Side-chain replacements in a nanobody against an anti-sigma factor antagonist

The target was an anti-sigma factor antagonist from Chloroflexota, possibly a single domain of the protein: MALTTRTVGNVTVLELTGRFDAHMAPALLEWYGKLRTAQVVVNLAGVNFIDSSALAALTGGMKRCRQQKGDLKLCALQQPVQVIFELTRMNRAFEIFPSETEAIASFTH

The starting nanobody, numbered sequentially along its chain, was: QVQLVESGGGLVQAGGSLRLSCAASGFLDDDSVWYWYRQAPGKEREWVAAILIANGSTEYADSVKGRFTISRDNAKNTVYLQMNSLKPEDTAVYYCYVLQDDSYWGQGTQVTVSA

Computed backbone of the complex, before any changes:
């Protein structure tokens, strides 16, 4: 139900909390429109549900970031949400990390 | 509100089979995901299997792949867990869990596999 934005170095962190469905997807699309960077981590630790509208919204953000030579990466999936990514094969489309720290670190070498 | 009732647990010898059922009452979306979890004595609850109702896609924990099969009967609003080649390590309380707009847990059904 809520979006929180943080910046860690050159990485923008989006923290989502609650149910991520068609109701929340428009707010995420608006958030993309204000985004000024191409290195994004979406922290899903607070997300207990995700549906096809939410997956499509995440995919759109990922494509936007990759077009700008960055990426949109995911972290901290709750187990039921991680299983949804596996059931839909979306775990093959995104880079997914156990923690926010690891996801942020992945943007550096 | 949604209520989940598991059935089909019992005592079985190693190598045997059981089929668990989870019947739901109340409204569930076509995009709901149904899960089986289990909890052995002294251990944390662990995920076993899941099915996406919309298209029948399934996933399994590595410890049960090839032995357990999750399936659905949408007309009966019921999900099954067929457990074959049972081992003593499969002894646990098995829980049905459904995630949609809220999380719903069943009361659990005991499965005991004797050596």
């Amino acid at each position: 139900m809520a979006l929180t934005t943080r910046t860690v170095g050159n990485v923008t962190v989006l923290e989502l909390t609650g149910r991520f469905d068609a109701h929340m997807a428009p707010a995420l699309l608006e958030w993309y429109g204000k985004l000024r960077t191409a290195q994004v981590v979406v922290n899903l630790a607070g997300v207990n549900f995700i549906d096809s509208s939410a997956l499509a919204a995440l995919t759109g953000g990922m494509k936007r970031c990759r077009q700008q030579k960055g990426d949109l990466k995911l972290c901290a999936l709750q187990q039921p949400v991680q299983v949804i990514f596996e059931l839909t094969r979306m775990n093959r489309a995104f880079e997914i990390f156990p923690s926010e720290t690891e996801a942020i670190a992945s943007f550096t070498h | 509100q949604v209520q989940l009732v598991e059935s089909g647990g019992g005592l079985v010898q190693a190598g045997g089979s059981l089929r668990l059922s989870c019947a739901a009452s109340g409204f569930l979306d076509d995009d709901s995901v149904w899960y089986w979890y289990r909890q052995a004595p002294g251990k944390e609850r662990e995920w076993v299997a899941a099915i996406l109702i919309a298209n029948g896609s399934t996933e399994y924990a590595d410890s049960v792949k090839g032995r357990f099969t999750i399936s659905r009967d949408n007309a009966k609003n019921t999900v099954y867990l067929q457990m074959n080649s049972l081992k003593p390590e499969d002894t646990a309380v098995y829980y049905c869990y459904v995630l949609q707009d809220d999380s719903y847990w069943g009361q659990g059904t005991q499965v005991t596999v004797s050596a």

All structures shown, and every gain, loss or lack of change described, were computed rather than measured.

The first candidate, A50K + S57R, scored far below the starting sequence. Both positions lay in the nanobody's CDR2, where A50 had lightly touched the target's helical residues V83 and L87, and S57 had grazed L87. The variant could not be placed reliably on the target, so its contacts were unknown. Long, positively charged side chains may have been hard to fit against this hydrophobic surface, but the blame could not be divided between them. The starting design remained the parent sequence, the best so far and the basis for the next replacement.

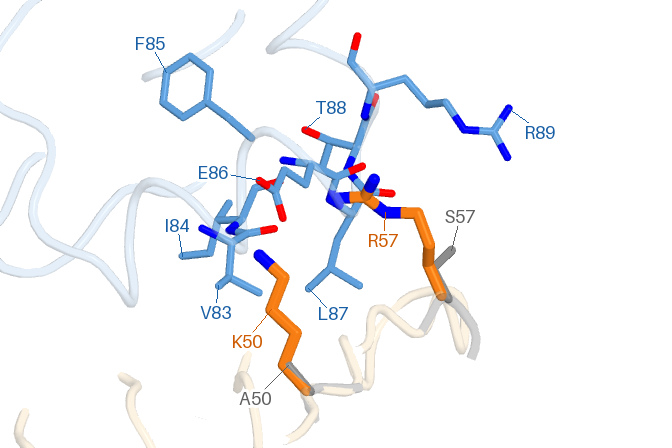
A50K + S57R laid onto the earlier design's pose near target residues V83 to R89, with old side chains in gray, new ones in orange and target residues in blue. Here and below, any dashes link polar atoms that lie close in one sampled model; some don't hold up in repeat predictions, and the text doesn't count them.

With D31F in CDR1, computed binding went down. The nanobody's D31 had sat close to the target's D51, an unfavorable pairing of negative charges. Phenylalanine removed that charge, but no dependable pose emerged for the variant. A bulky aromatic ring may have been a poor neighbor for the target's carboxylate. The replacement was dropped.

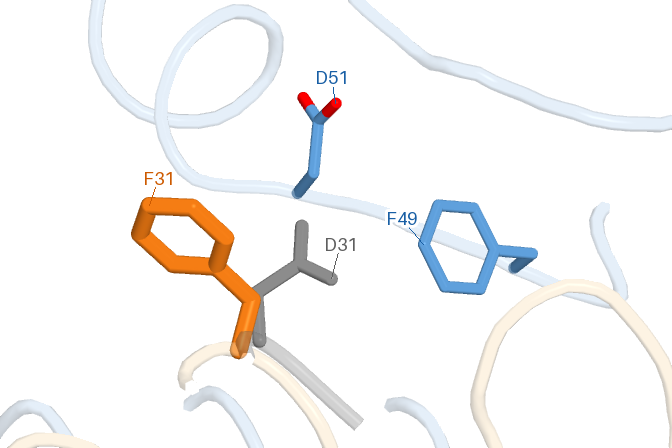
D31F shown with target residues F49 and D51.

The pair D31Q + L99N made the modelled interaction stronger. Glutamine at position 31 also removed the charge near the target's D51, this time with a flexible polar side chain that brushed the target's S52. In CDR3, N99 rested against the target's F49 as leucine had, while the nanobody's V33 lost its contact with the target's I84. Relief of repulsion by a polar residue was a plausible explanation, although neither replacement was tested alone. Both entered the parent sequence.

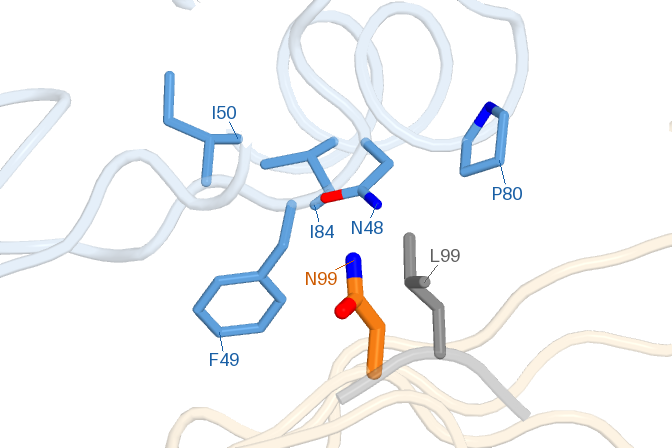
L99N shown with target residues N48, F49, I50, P80 and I84.

D102Y in CDR3 left computed binding about the same. The aspartate had only skimmed the target's R19, and tyrosine did no more. An aromatic ring can stack against arginine, but no such pairing appeared, and the parent sequence kept D102.

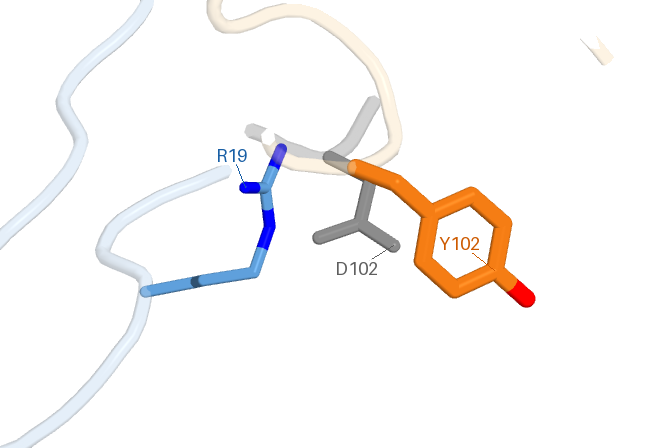
D102Y shown with target residue R19.

L52M in CDR2 scored level with the parent sequence. Leucine had made light contact with the target's L87 and T88, and the longer, more flexible methionine settled more fully against both. At the same time, the nanobody's V33 lost its packing against L87. One hydrophobic contact may simply have been traded for another, and the replacement was not kept.

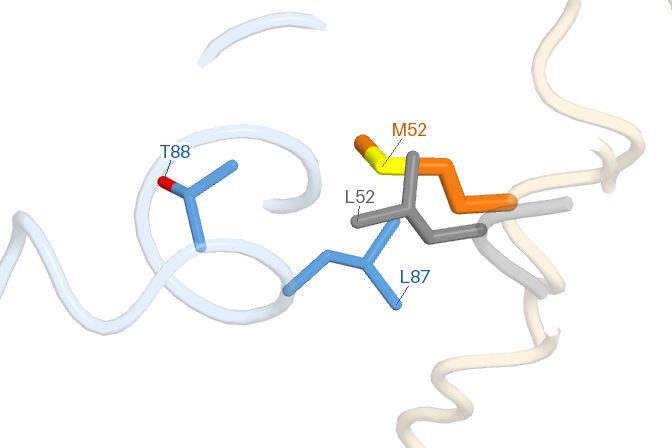
L52M shown with target residues L87 and T88.

Computed binding went up with S103E in CDR3. Neither the serine nor the glutamate held a steady contact with the target, so the contacts did not explain the gain. An added negative charge on the loop that faced the target's R19 could have acted at a distance, but that was conjecture. E103 joined the parent sequence.

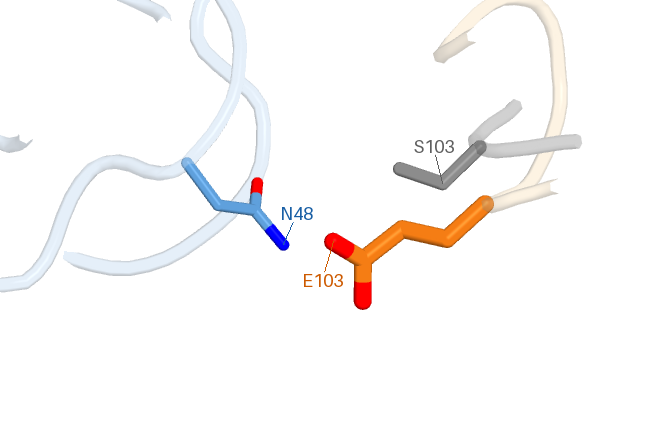
S103E shown with target residue N48.

S57N in CDR2 strengthened the modelled interaction. Serine had only grazed the target's L87, whereas asparagine formed a hydrogen bond to that residue's backbone. The amide reaches a little farther than a serine hydroxyl, which probably let it find a polar partner on this otherwise hydrophobic residue. Unlike the arginine tried here alongside A50K, it added little bulk and no charge. N57 was carried forward.

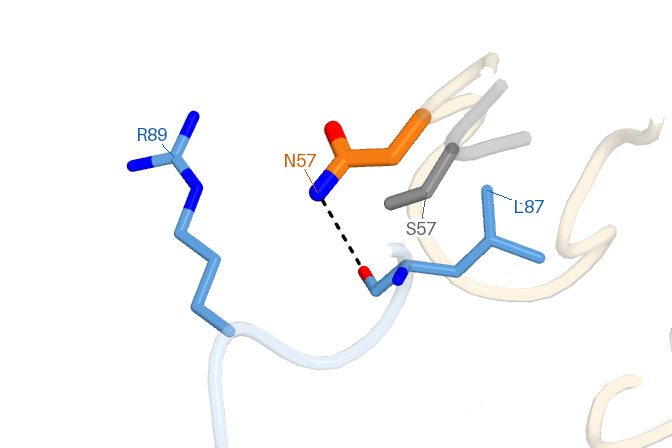
S57N shown with target residues L87 and R89.

D102G was expected to make little difference. In the current parent sequence, D102 had no persistent contact with the target, and glycine came only into fleeting contact with the target's R19. Since both a large ring and the removal of the side chain had been tolerated, this CDR3 position seemed to contribute little. The aspartate stayed.

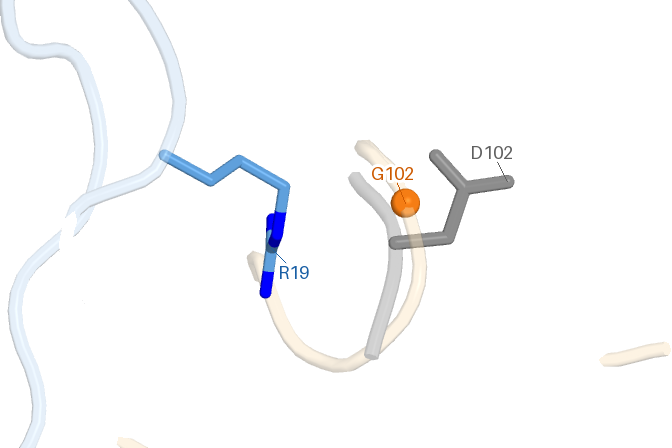
D102G shown with target residue R19.

The neighboring replacement, D101G, weakened the modelled interaction. The aspartate had been in loose contact with the target's R19. Glycine lightly touched R19, N48 and F49, but the hydrogen bond that the nanobody's N99 had by now formed with R19 disappeared. Removing a negative charge near the arginine, perhaps together with a loosening of the loop, could account for the decline. D101 was retained.

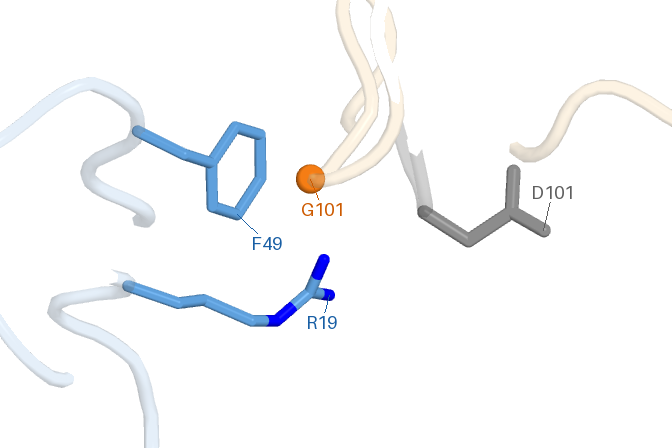
D101G, with the old binder laid onto the new pose, shown with target residues R19 and F49.

D29S in CDR1 scored above the parent sequence. Position 29 had no steady contact with the target before or after, so no direct interaction accounted for the improvement. An effect on the loop's shape or charge was possible but unproven. S29 became part of the parent sequence.

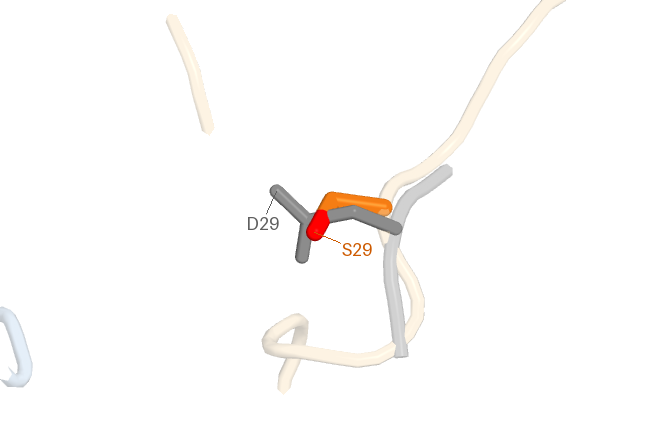
D29S, with no target residue close enough to be drawn.

Q100S in CDR3 was expected to hurt binding. Position 100 formed a hydrogen bond to the target's R19 through its own backbone, and serine preserved it. The variant even gained packing between the nanobody's V33 and the target's I84, and a hydrogen bond from the nanobody's E103 to the target's N48. These contacts did not explain the loss, a reminder that additional contacts need not mean a better design. Glutamine was kept.

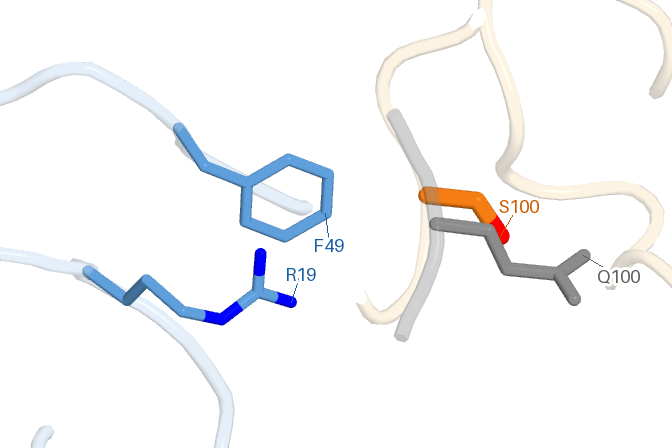
Q100S shown with target residues R19 and F49.

L52M, tried again on the updated parent sequence, lowered computed binding. Leucine now sat firmly against the target's L87, and methionine extended that contact to T88. Elsewhere, the nanobody's Y97 gained contact with the target's P80, while its framework residue Y37 lost a hydrogen bond to the target's Q79. With leucine already well seated, methionine may have had less to offer than before. A replacement that was neutral in one background had become unfavorable in another, and it was set aside.

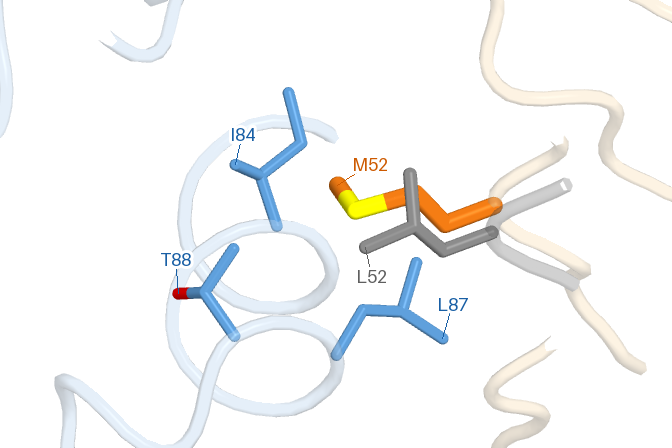
L52M shown with target residues I84, L87 and T88.

For Y35W in CDR1, the modelled interaction was essentially unchanged. Tyrosine had lain against the target's P80 and V83 and formed a hydrogen bond to the backbone of P80. Tryptophan gave up that bond but spread its larger ring onto I84 as well. The nanobody's L52 gained contact with the target's T88, and the bond between its Y37 and the target's Q79 was lost. Broader hydrophobic contact apparently balanced the missing hydrogen bonds, and Y35 stayed in place.

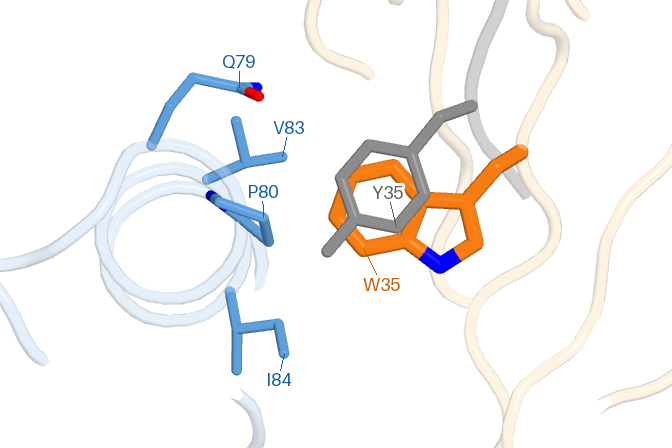
Y35W shown with target residues Q79, P80, V83 and I84.

I51L in CDR2 scored below the parent sequence. Both side chains made only marginal contact with the target's L87, and the nanobody's Y37 again lost its bond to the target's Q79. That bond had also been lost in the neutral Y35W candidate, so it was not a sure explanation. Position 51 commonly points into a nanobody's core, where moving a branch point could disturb the support for CDR2. The isoleucine was retained.

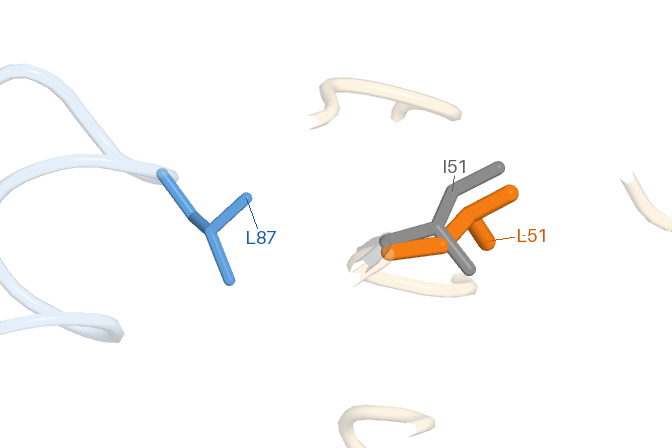
I51L shown with target residue L87.

Combining L52M + Q100S made the modelled interaction weaker. Methionine again covered the target's L87 and T88, but serine now lost the backbone hydrogen bond to the target's R19 and merely brushed R19 and F49. The nanobody's N99 also lost its bond to R19, and its V33 came away from L87. Each replacement had been unfavorable alone on this parent sequence, and together they appeared to loosen the hold on the arginine. Neither was adopted.

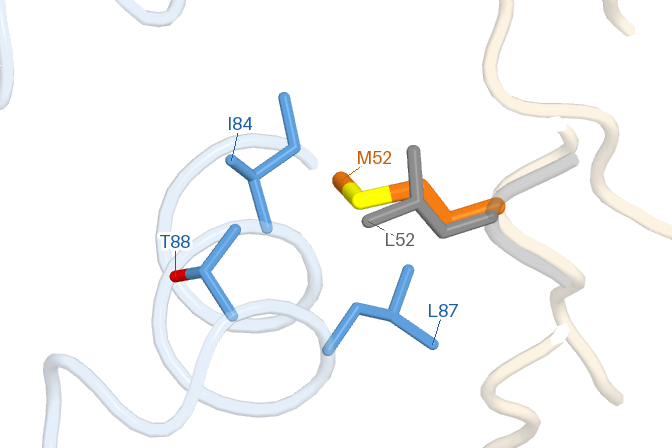
L52M, from the L52M + Q100S candidate, shown with target residues I84, L87 and T88.

Computed binding fell with D101Q in CDR3. Glutamine touched the target's R19 as lightly as aspartate had, and no other contact changed. Glycine and glutamine differ greatly in size and flexibility, yet both were unfavorable here and both lacked the negative charge. This suggested an electrostatic attraction between D101 and the arginine, even without a steady salt bridge. The parent sequence was unchanged.

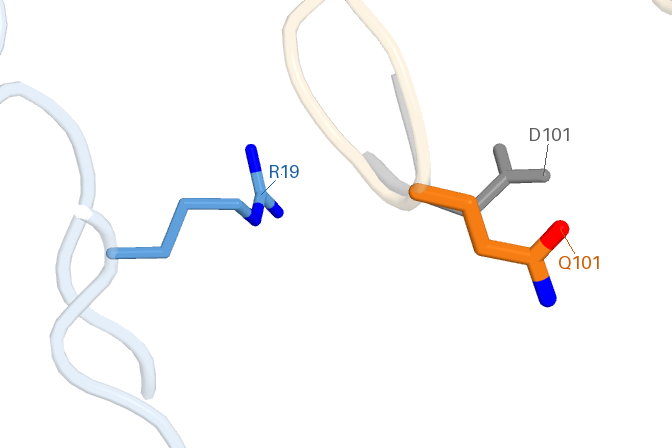
D101Q shown with target residue R19.

L52I in CDR2 scored far below the parent sequence. Isoleucine still lay against the target's L87, but the nanobody's N57 lost its packing against that residue and its Y37 lost the bond to the target's Q79, while its Y97 gained contact with P80. Isoleucine branches closer to the backbone than leucine or methionine, which may have disturbed the fit of the loop around L87. Shape seemed to matter here beyond hydrophobicity, and L52 was kept.

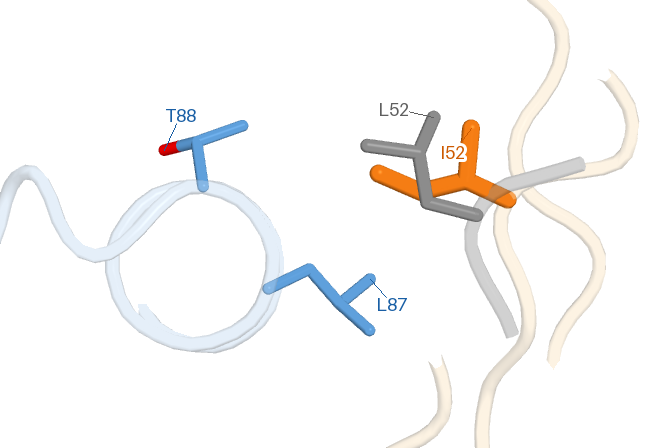
L52I shown with target residues L87 and T88.

D101G + D102G was expected to hurt binding. Both glycines only skimmed the target's R19, which D101 had touched loosely and D102 not steadily at all. The nanobody's Q100 lost its backbone hydrogen bond to R19, though its Y97 gained contact with the target's P80. Adjacent glycines probably made CDR3 more mobile as well as less acidic. The earlier single replacements pointed to position 101 as the likelier cause, and the pair was rejected.

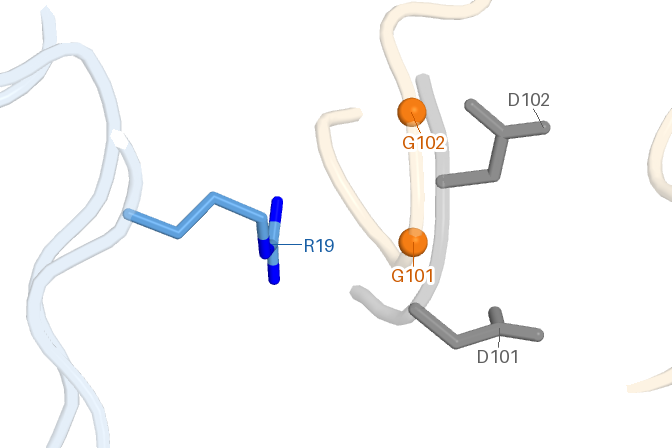
D101G + D102G shown with target residue R19.

The best design overall carried D29S + D31Q + S57N + L99N + S103E. It scored far above the starting nanobody, and its interface was predicted with confidence.

Its sequence was: QVQLVESGGGLVQAGGSLRLSCAASGFLSDQSVWYWYRQAPGKEREWVAAILIANGNTEYADSVKGRFTISRDNAKNTVYLQMNSLKPEDTAVYYCYVNQDDEYWGQGTQVTVSA

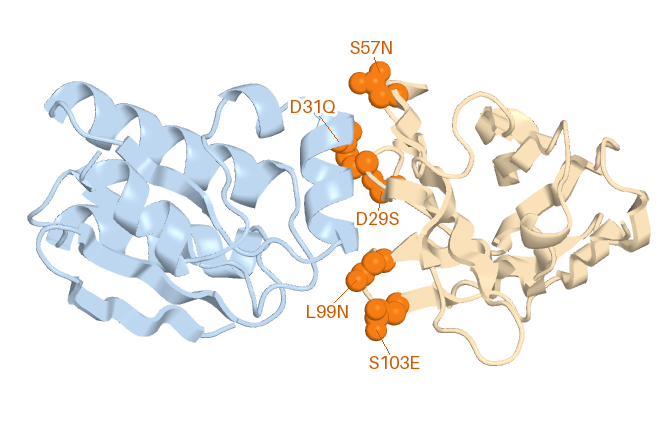
The whole final complex, with the target in pale blue, the nanobody in pale orange and the side chains that differ from the start as orange spheres.

Against the target's helical surface, the predictions favored aromatic and aliphatic side chains supported by hydrogen bonds. The nanobody's Y35 covered P80 and V83 and bonded to the P80 backbone, with tryptophan an equally rated alternative. Its framework residue W47 lay against Q79 and V83, and Y37 bonded to Q79. The target's L87 was surrounded by the nanobody's V33, L52, N57 and E59, with leucine preferred at position 52 and a small amide at 57 to reach the target's backbone. E59 also formed a salt bridge with the target's R89, despite lying close to the negative E86.

At the target's loop residues R19 and F49, the predictions favored a polar, acidic CDR3. The nanobody's N99 rested on F49 and bonded to R19, Q100 held R19 through its backbone, and aspartate was preferred at 101, while position 102 was tolerant. Serine at 29 and glutamate at 103 were favored without steady contacts, and glutamine at 31 as part of a pair with N99. The changes to avoid, by these predictions, were long basic residues at 50 and 57 together, phenylalanine at 31, leucine at 51, methionine and especially isoleucine at 52, serine at 100, and loss of the negative charge at 101.